# Side-chain substitutions in a minibinder against a DUF721 protein

The target is a DUF721 domain-containing protein from Nevskiaceae.

Target sequence: MNPQKFDGKPIGDWLRQQPSELRGLLDRARLLADINRALPSWSAEPWVALIRVANVRGETLVIHARTAAALVPLRYRSTALLAWLNQRFCLGCTKTEAKVKPEPAR

Starting minibinder sequence: DEPLDFLDDFIEELPDDKRRELRRKARRLRRRVRRAGPSARDEIALLFAALIREVGEGFEGDEELFDEHEDAANEALQRFLASQ

All structures here were computed rather than measured, and every statement about binding is a prediction drawn from a modeled interface.

## Helix 3 and the target's nonpolar surface

Round 1 made D42L and E43Q in the starting design, and the pair ranked about level with it. On the binder's helix 3, Asp42 had no stable contact, and Leu42 only grazed the target's Leu26 and Arg30. Gln43 lay against the target's Ile11 just as Glu43 had. With little new packing to show, neither substitution was kept.

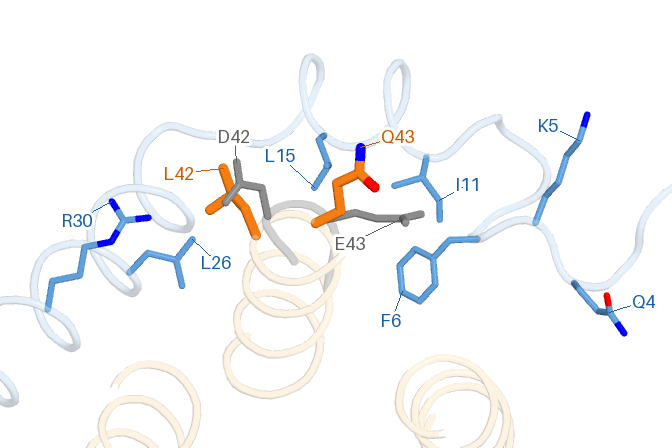
D42L and E43Q near the target's Ile11, Leu26 and Arg30, with old side chains in gray, new ones in orange and target residues in blue. In every panel, a dashed line is a polar contact in that particular model; the text follows the consensus of the predictions, so the two can differ.

Round 2 tried R31Y and A50L, which ranked worse than the start and were dropped. Position 31, on helix 2, held no lasting contact as either residue. Ala50 had rested on the target's Leu22, and Leu50 also reached Trp14, but the binder's Glu57 lost its salt bridge to Arg16 and hydrogen bond to Gln17. The larger side chain may have disturbed the fit of helix 3.

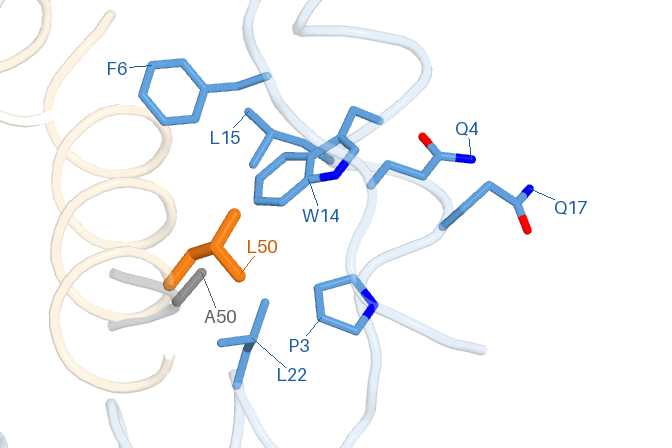
A50L beside the target's Trp14, Leu15 and Leu22.

In round 3, L47V with A50L ranked far worse than the start. Leu47 had nestled among the target's Phe6, Ile11, Trp14 and Leu15, whereas Val47 held none of them. Leu50 now met Phe6 and Trp14 instead of Leu22. The steeper fall than in round 2 suggested that valine was too short for this hydrophobic cluster.

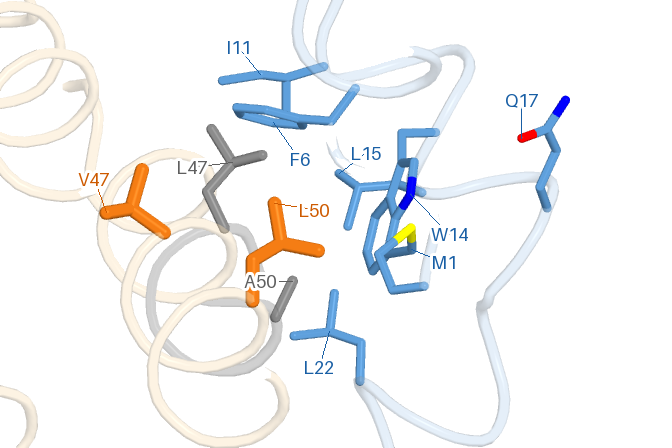
L47V and A50L with the target's Phe6, Ile11, Trp14, Leu15 and Leu22.

## Helices 3 and 4 together

Round 4 combined L47E and L77I, a pair expected to hurt binding severely. No reliable complex emerged, so the new contacts were unknown. Glutamate would bring a charge into the cluster that Leu47 had occupied. On helix 4, Leu77 had covered the target's Leu25, Leu26 and Ala29, which isoleucine's different branching might fit less well.

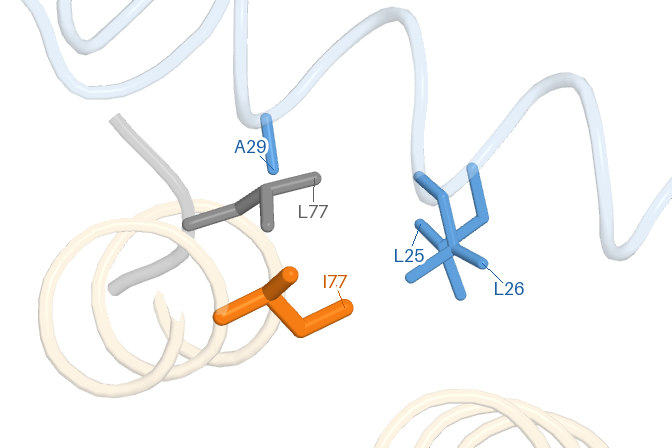
L77I with the target's Leu25, Leu26 and Ala29.

E54W and D71L, in round 5, ranked far below the start. The binder could not be placed with confidence. Glu54 had leaned on the target's Arg16, while Asp71 had hydrogen-bonded to Asn55, paired with Arg57 and touched Val62. Leucine can make neither polar bond, a plausible cause, although the bulky tryptophan may have contributed. The start remained the best design so far.

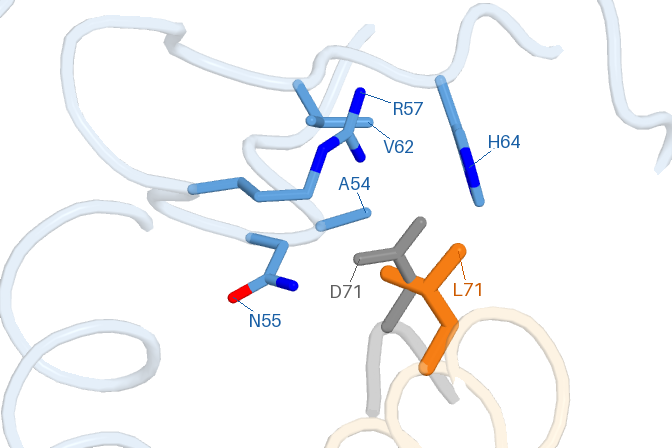
D71L with the target's Asn55, Arg57 and Val62.

## Helix 4 and the binder's N terminus

Round 6 introduced E2P and Q78M, and the result ranked better than the start. Glu2, in the N-terminal loop, had brushed the target's Pro104, and Pro2 made no steady contact. Met78 lay on the same target residues as Gln78: Ala29, Leu32 and Ala33. A nonpolar side chain probably suited that surface better than an amide, though its effect was not separated from the proline's. Elsewhere, the binder's Arg53 gained a salt bridge to Glu21 while its Glu57 lost the one to Arg16. Both substitutions were carried forward.

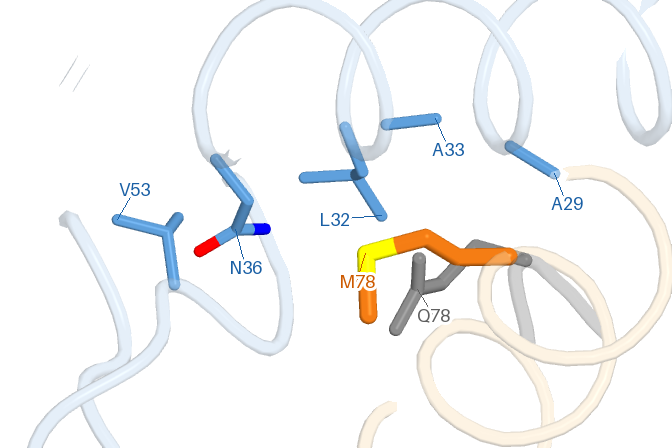
Q78M against the target's Ala29, Leu32 and Ala33.

Round 7 added D67Q and D71E, which were expected to help binding relative to the round 6 design. Gln67 stayed against the target's Arg57 but gave up the salt bridge that Asp67 had made. Asp71 had bonded to the target's Asn55 and Arg57 while sitting near the like-charged Glu97. Glu71 let go of Asn55 but bridged Arg57 and Lys99, hydrogen-bonded to His64 and lay across Ala54 and Val62. Its extra methylene seemed to carry the carboxylate to a more favorable spot on these strands, although neither substitution was tested alone. This became the best design so far.

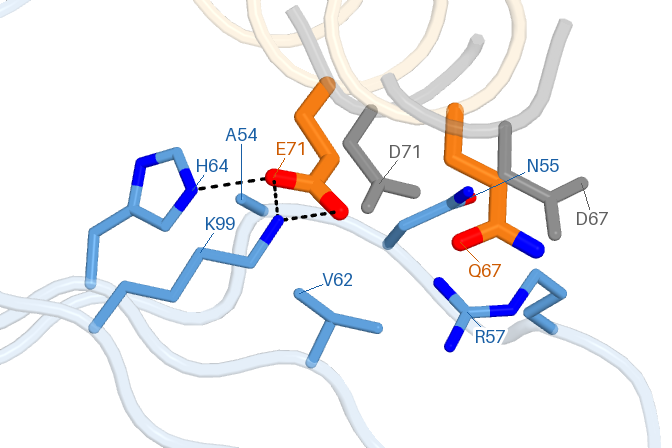
D67Q and D71E with the target's Asn55, Arg57, His64 and Lys99.

## Contacts along the target's helices

In round 8, L47M and E70Q left the ranking essentially unchanged and were not adopted. Met47 kept the target's Ile11 and Trp14 and exchanged Leu15 for Phe6, consistent with a site that accepts long nonpolar side chains. On helix 4, Gln70 preserved the hydrogen bond from Glu70 to the target's Asn55, so a charge appeared unnecessary there.

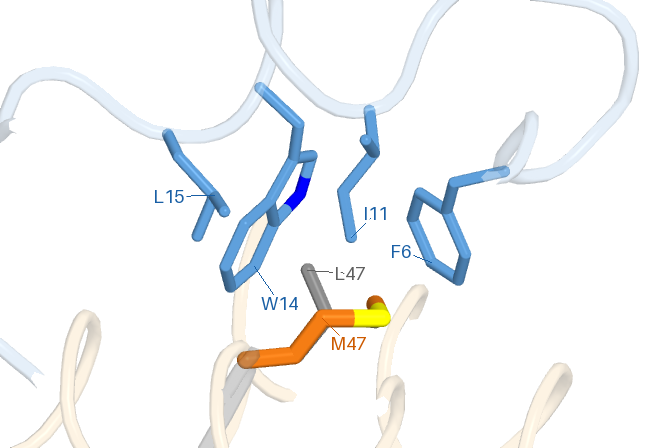
L47M among the target's Phe6, Ile11, Trp14 and Leu15.

Round 9 paired K25W with L46K and ranked far worse than the best design so far. The model gave no dependable arrangement. Lys25, on helix 2, had lain against the target's Trp14, and Leu46 had lightly touched Leu15, Leu22, Arg23 and Leu26. Tryptophan may have been too large, or lysine ill suited to those leucines and the positive arginine.

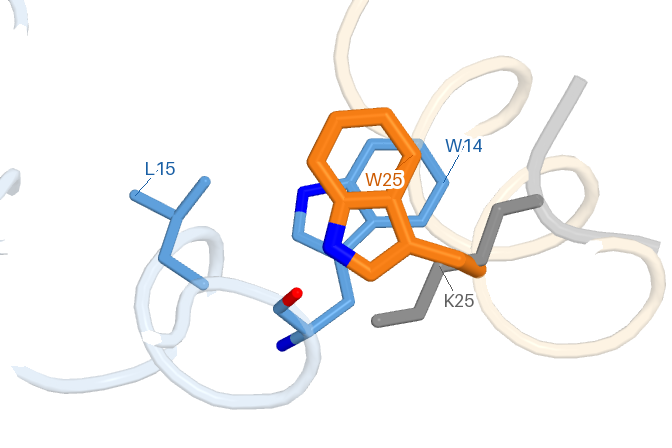
K25W, laid onto the earlier design's pose, with the target's Trp14 and Leu15.

## Helix 1 and the neighboring helices

F6N and I52Q followed in round 10 and were expected to hurt greatly. Again the binder had no well-defined placement. Its Phe6, on helix 1, had rested on the target's Ala105 and shared a backbone hydrogen bond with Arg106, while Ile52 had no steady contact in the best design so far. Both substitutions made a hydrophobic residue polar, so they may have weakened the binder's own core.

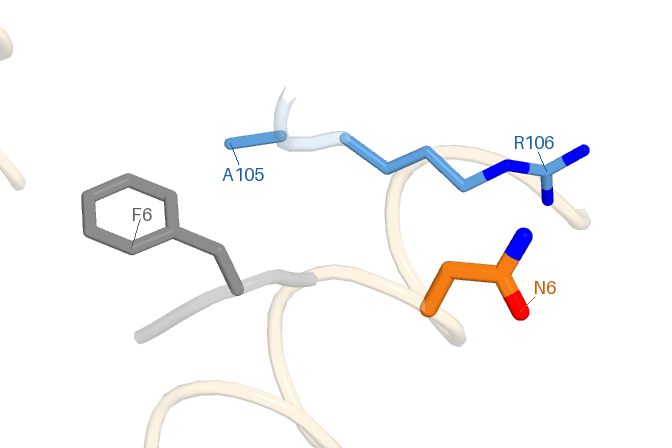
F6N, laid onto the earlier design's pose, with the target's Ala105 and Arg106.

Round 11 tested K25R and R53Q, which ranked far worse than the best design so far. The binder adopted a different pose, and Arg25 lacked the contact that Lys25 had made with the target's Trp14. Arg53 had paired with the target's Glu21 and lain on Leu25, whereas Gln53 hydrogen-bonded to the backbone of Leu26. The original side chains may have helped set the binder's orientation.

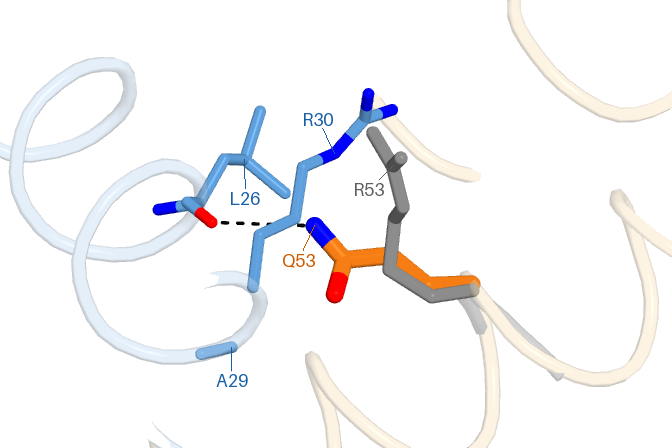
R53Q with the target's Leu26, Ala29 and Arg30, the old binder laid onto the new pose.

## The target-facing side of helix 4

Round 12, with S39L and N74M, ranked about the same as the best design so far. Loop position 39 formed no stable contact before or after. Asn74 had touched the target's Leu32 and hydrogen-bonded to Asn55 and the Ala54 backbone, while Met74 settled on Arg28, Ala29 and Leu32. The new packing may have offset the lost bonds, but the pair was not kept.

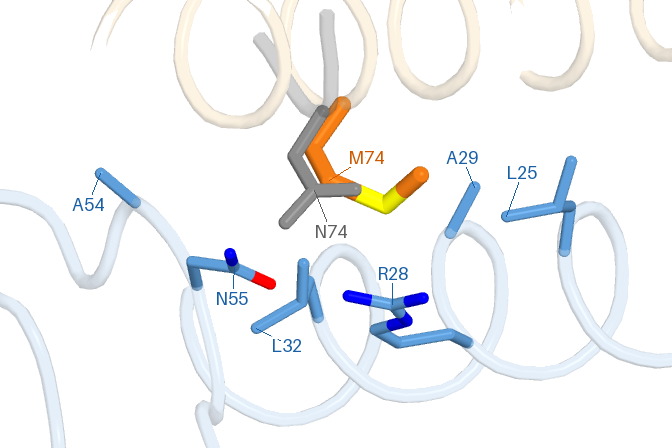
N74M with the target's Arg28, Ala29, Leu32, Ala54 and Asn55.

L4V and E75D made no appreciable difference to the ranking in round 13, and were set aside. Val4, on helix 1, lost the faint contact of Leu4 with the target's Arg106. Glu75 had formed a salt bridge to the target's Arg52 and a hydrogen bond to His64, but the shorter Asp75 only skimmed Arg52, and the pose shifted. The contacts did not explain why these losses were tolerated.

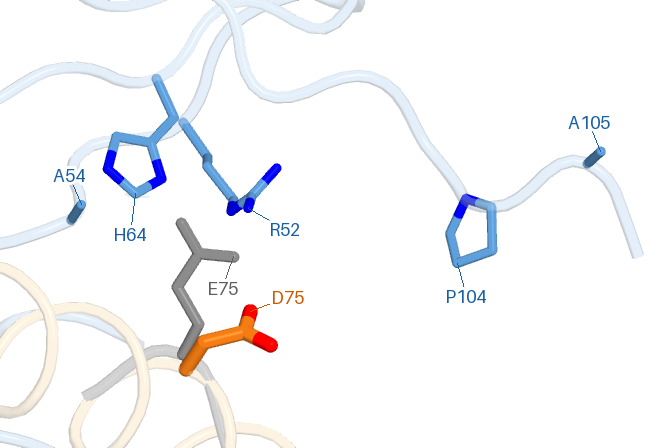
E75D with the target's Arg52 and His64.

Round 14 brought A50E and M78E, and the design ranked far below the best design so far. It yielded no trustworthy complex. Ala50 had sat on the target's Leu15 and Leu22, and Met78 on Ala29, Leu32 and Ala33. Either glutamate would have pressed a charge against nonpolar surface, probably at a heavy cost in lost hydration.

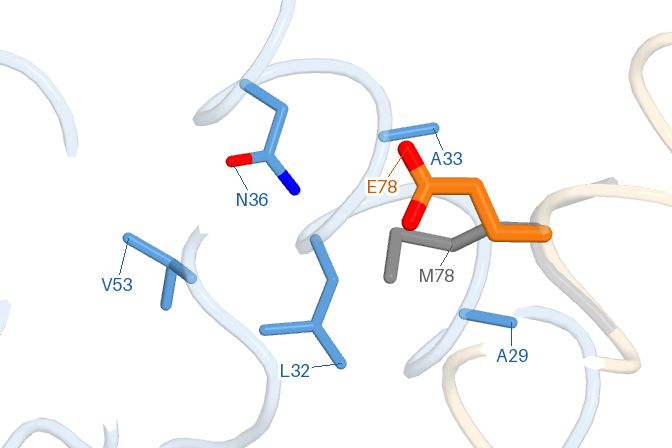
M78E, laid onto the earlier design's pose, with the target's Ala29, Leu32 and Ala33.

## Side-chain size on helices 3 and 4

In round 15, R53K and E57S were expected neither to help nor to hurt, and were not retained. Lys53 lacked the salt bridge from Arg53 to the target's Glu21, but kept Leu25 and also touched Gln17. Position 57 had no steady partner as either residue. A long basic side chain over Leu25 thus seemed sufficient without that salt bridge.

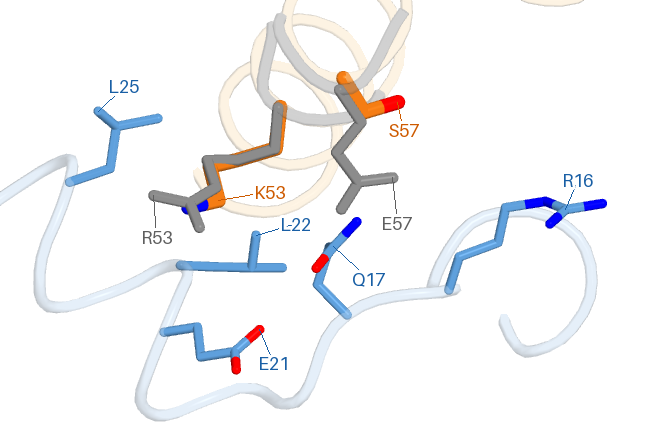
R53K and E57S near the target's Gln17, Glu21 and Leu25.

Round 16 made D5Q and M78V, which ranked on a par with the best design so far and did not replace it. Gln5, on helix 1, lost the packing and backbone hydrogen bond of Asp5 with the target's Arg106. Val78 stayed on the target's Ala29 and Ala33 without reaching Leu32. Nonpolar character therefore appeared to matter more than length at position 78.

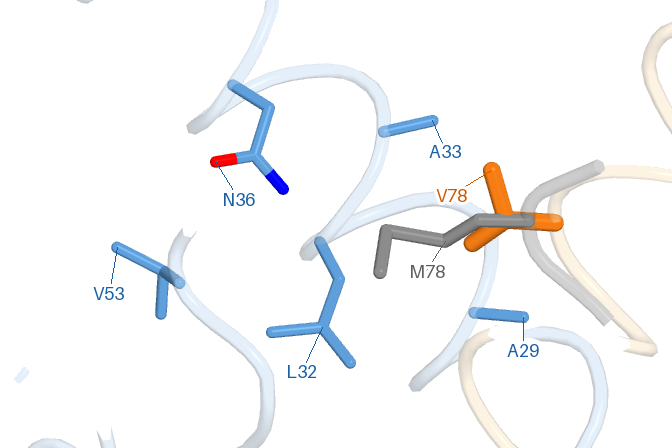
M78V against the target's Ala29, Leu32 and Ala33.

Round 17 combined A49I and E75Q and ranked far worse than the best design so far. The binding mode could not be resolved. Ala49 had fitted against the target's Leu22, Leu25 and Leu26, where isoleucine may have been too bulky. Gln75 could not form the salt bridge to Arg52, but round 13 had tolerated its loss, making crowding at position 49 the likelier, though unproven, cause.

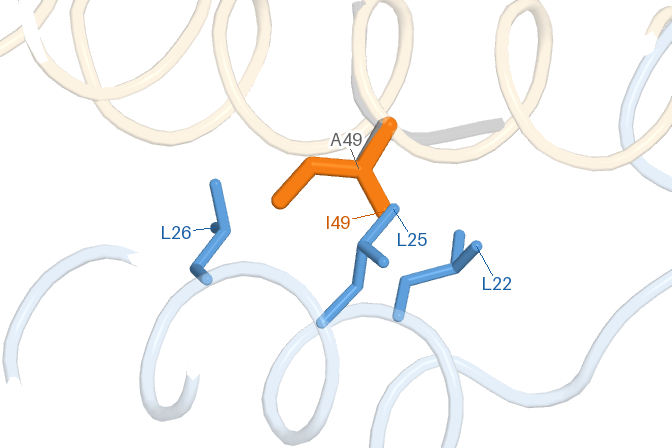
A49I, laid onto the earlier design's pose, with the target's Leu22, Leu25 and Leu26.

## What the target wants from a binder

The best design overall came from round 7 and carried E2P, D67Q, D71E and Q78M. It ranked far better than the start, and its interface was predicted with confidence.

Final sequence: DPPLDFLDDFIEELPDDKRRELRRKARRLRRRVRRAGPSARDEIALLFAALIREVGEGFEGDEELFQEHEEAANEALMRFLASQ

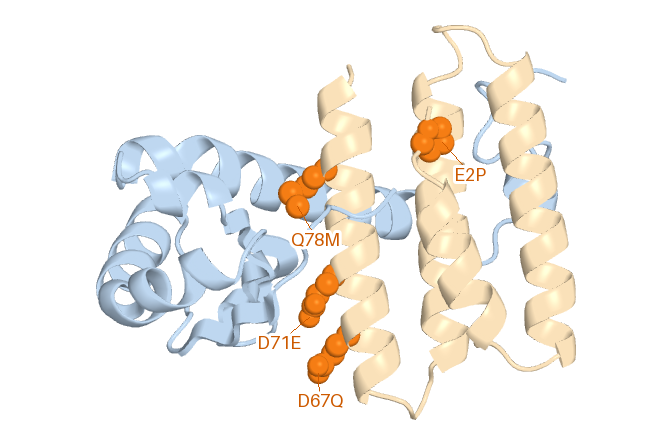
The final complex, with the target in pale blue, the binder in pale orange and side chains that differ from the start as orange spheres.

Because substitutions came in pairs, the preferences at single positions are inferences. Along the target's helices, the predictions favored close nonpolar packing. They supported leucine or methionine at binder position 47 against Ile11 and Trp14, and small residues at 49 and 50 against Leu22 and its neighbors. Methionine or valine suited position 78 over Ala29 and Ala33, flanked by the binder's Leu77 and Leu81, and arginine or lysine suited position 53 over the target's Leu25.

On the target's strands, the predictions favored polar partners from helix 4, especially a glutamate at 71 reaching Arg57, His64 and Lys99. The binder's Glu68 and Glu75 added salt bridges to Lys99, Lys101 and Arg52, while positions 67, 70 and 74 accepted uncharged residues.

The predictions argued against charge at binder positions 46, 47, 50 and 78, extra bulk at 25, 49 and 50, a short side chain at 47, a nonpolar one at 71, and polar replacements for the binder's Phe6 and Ile52.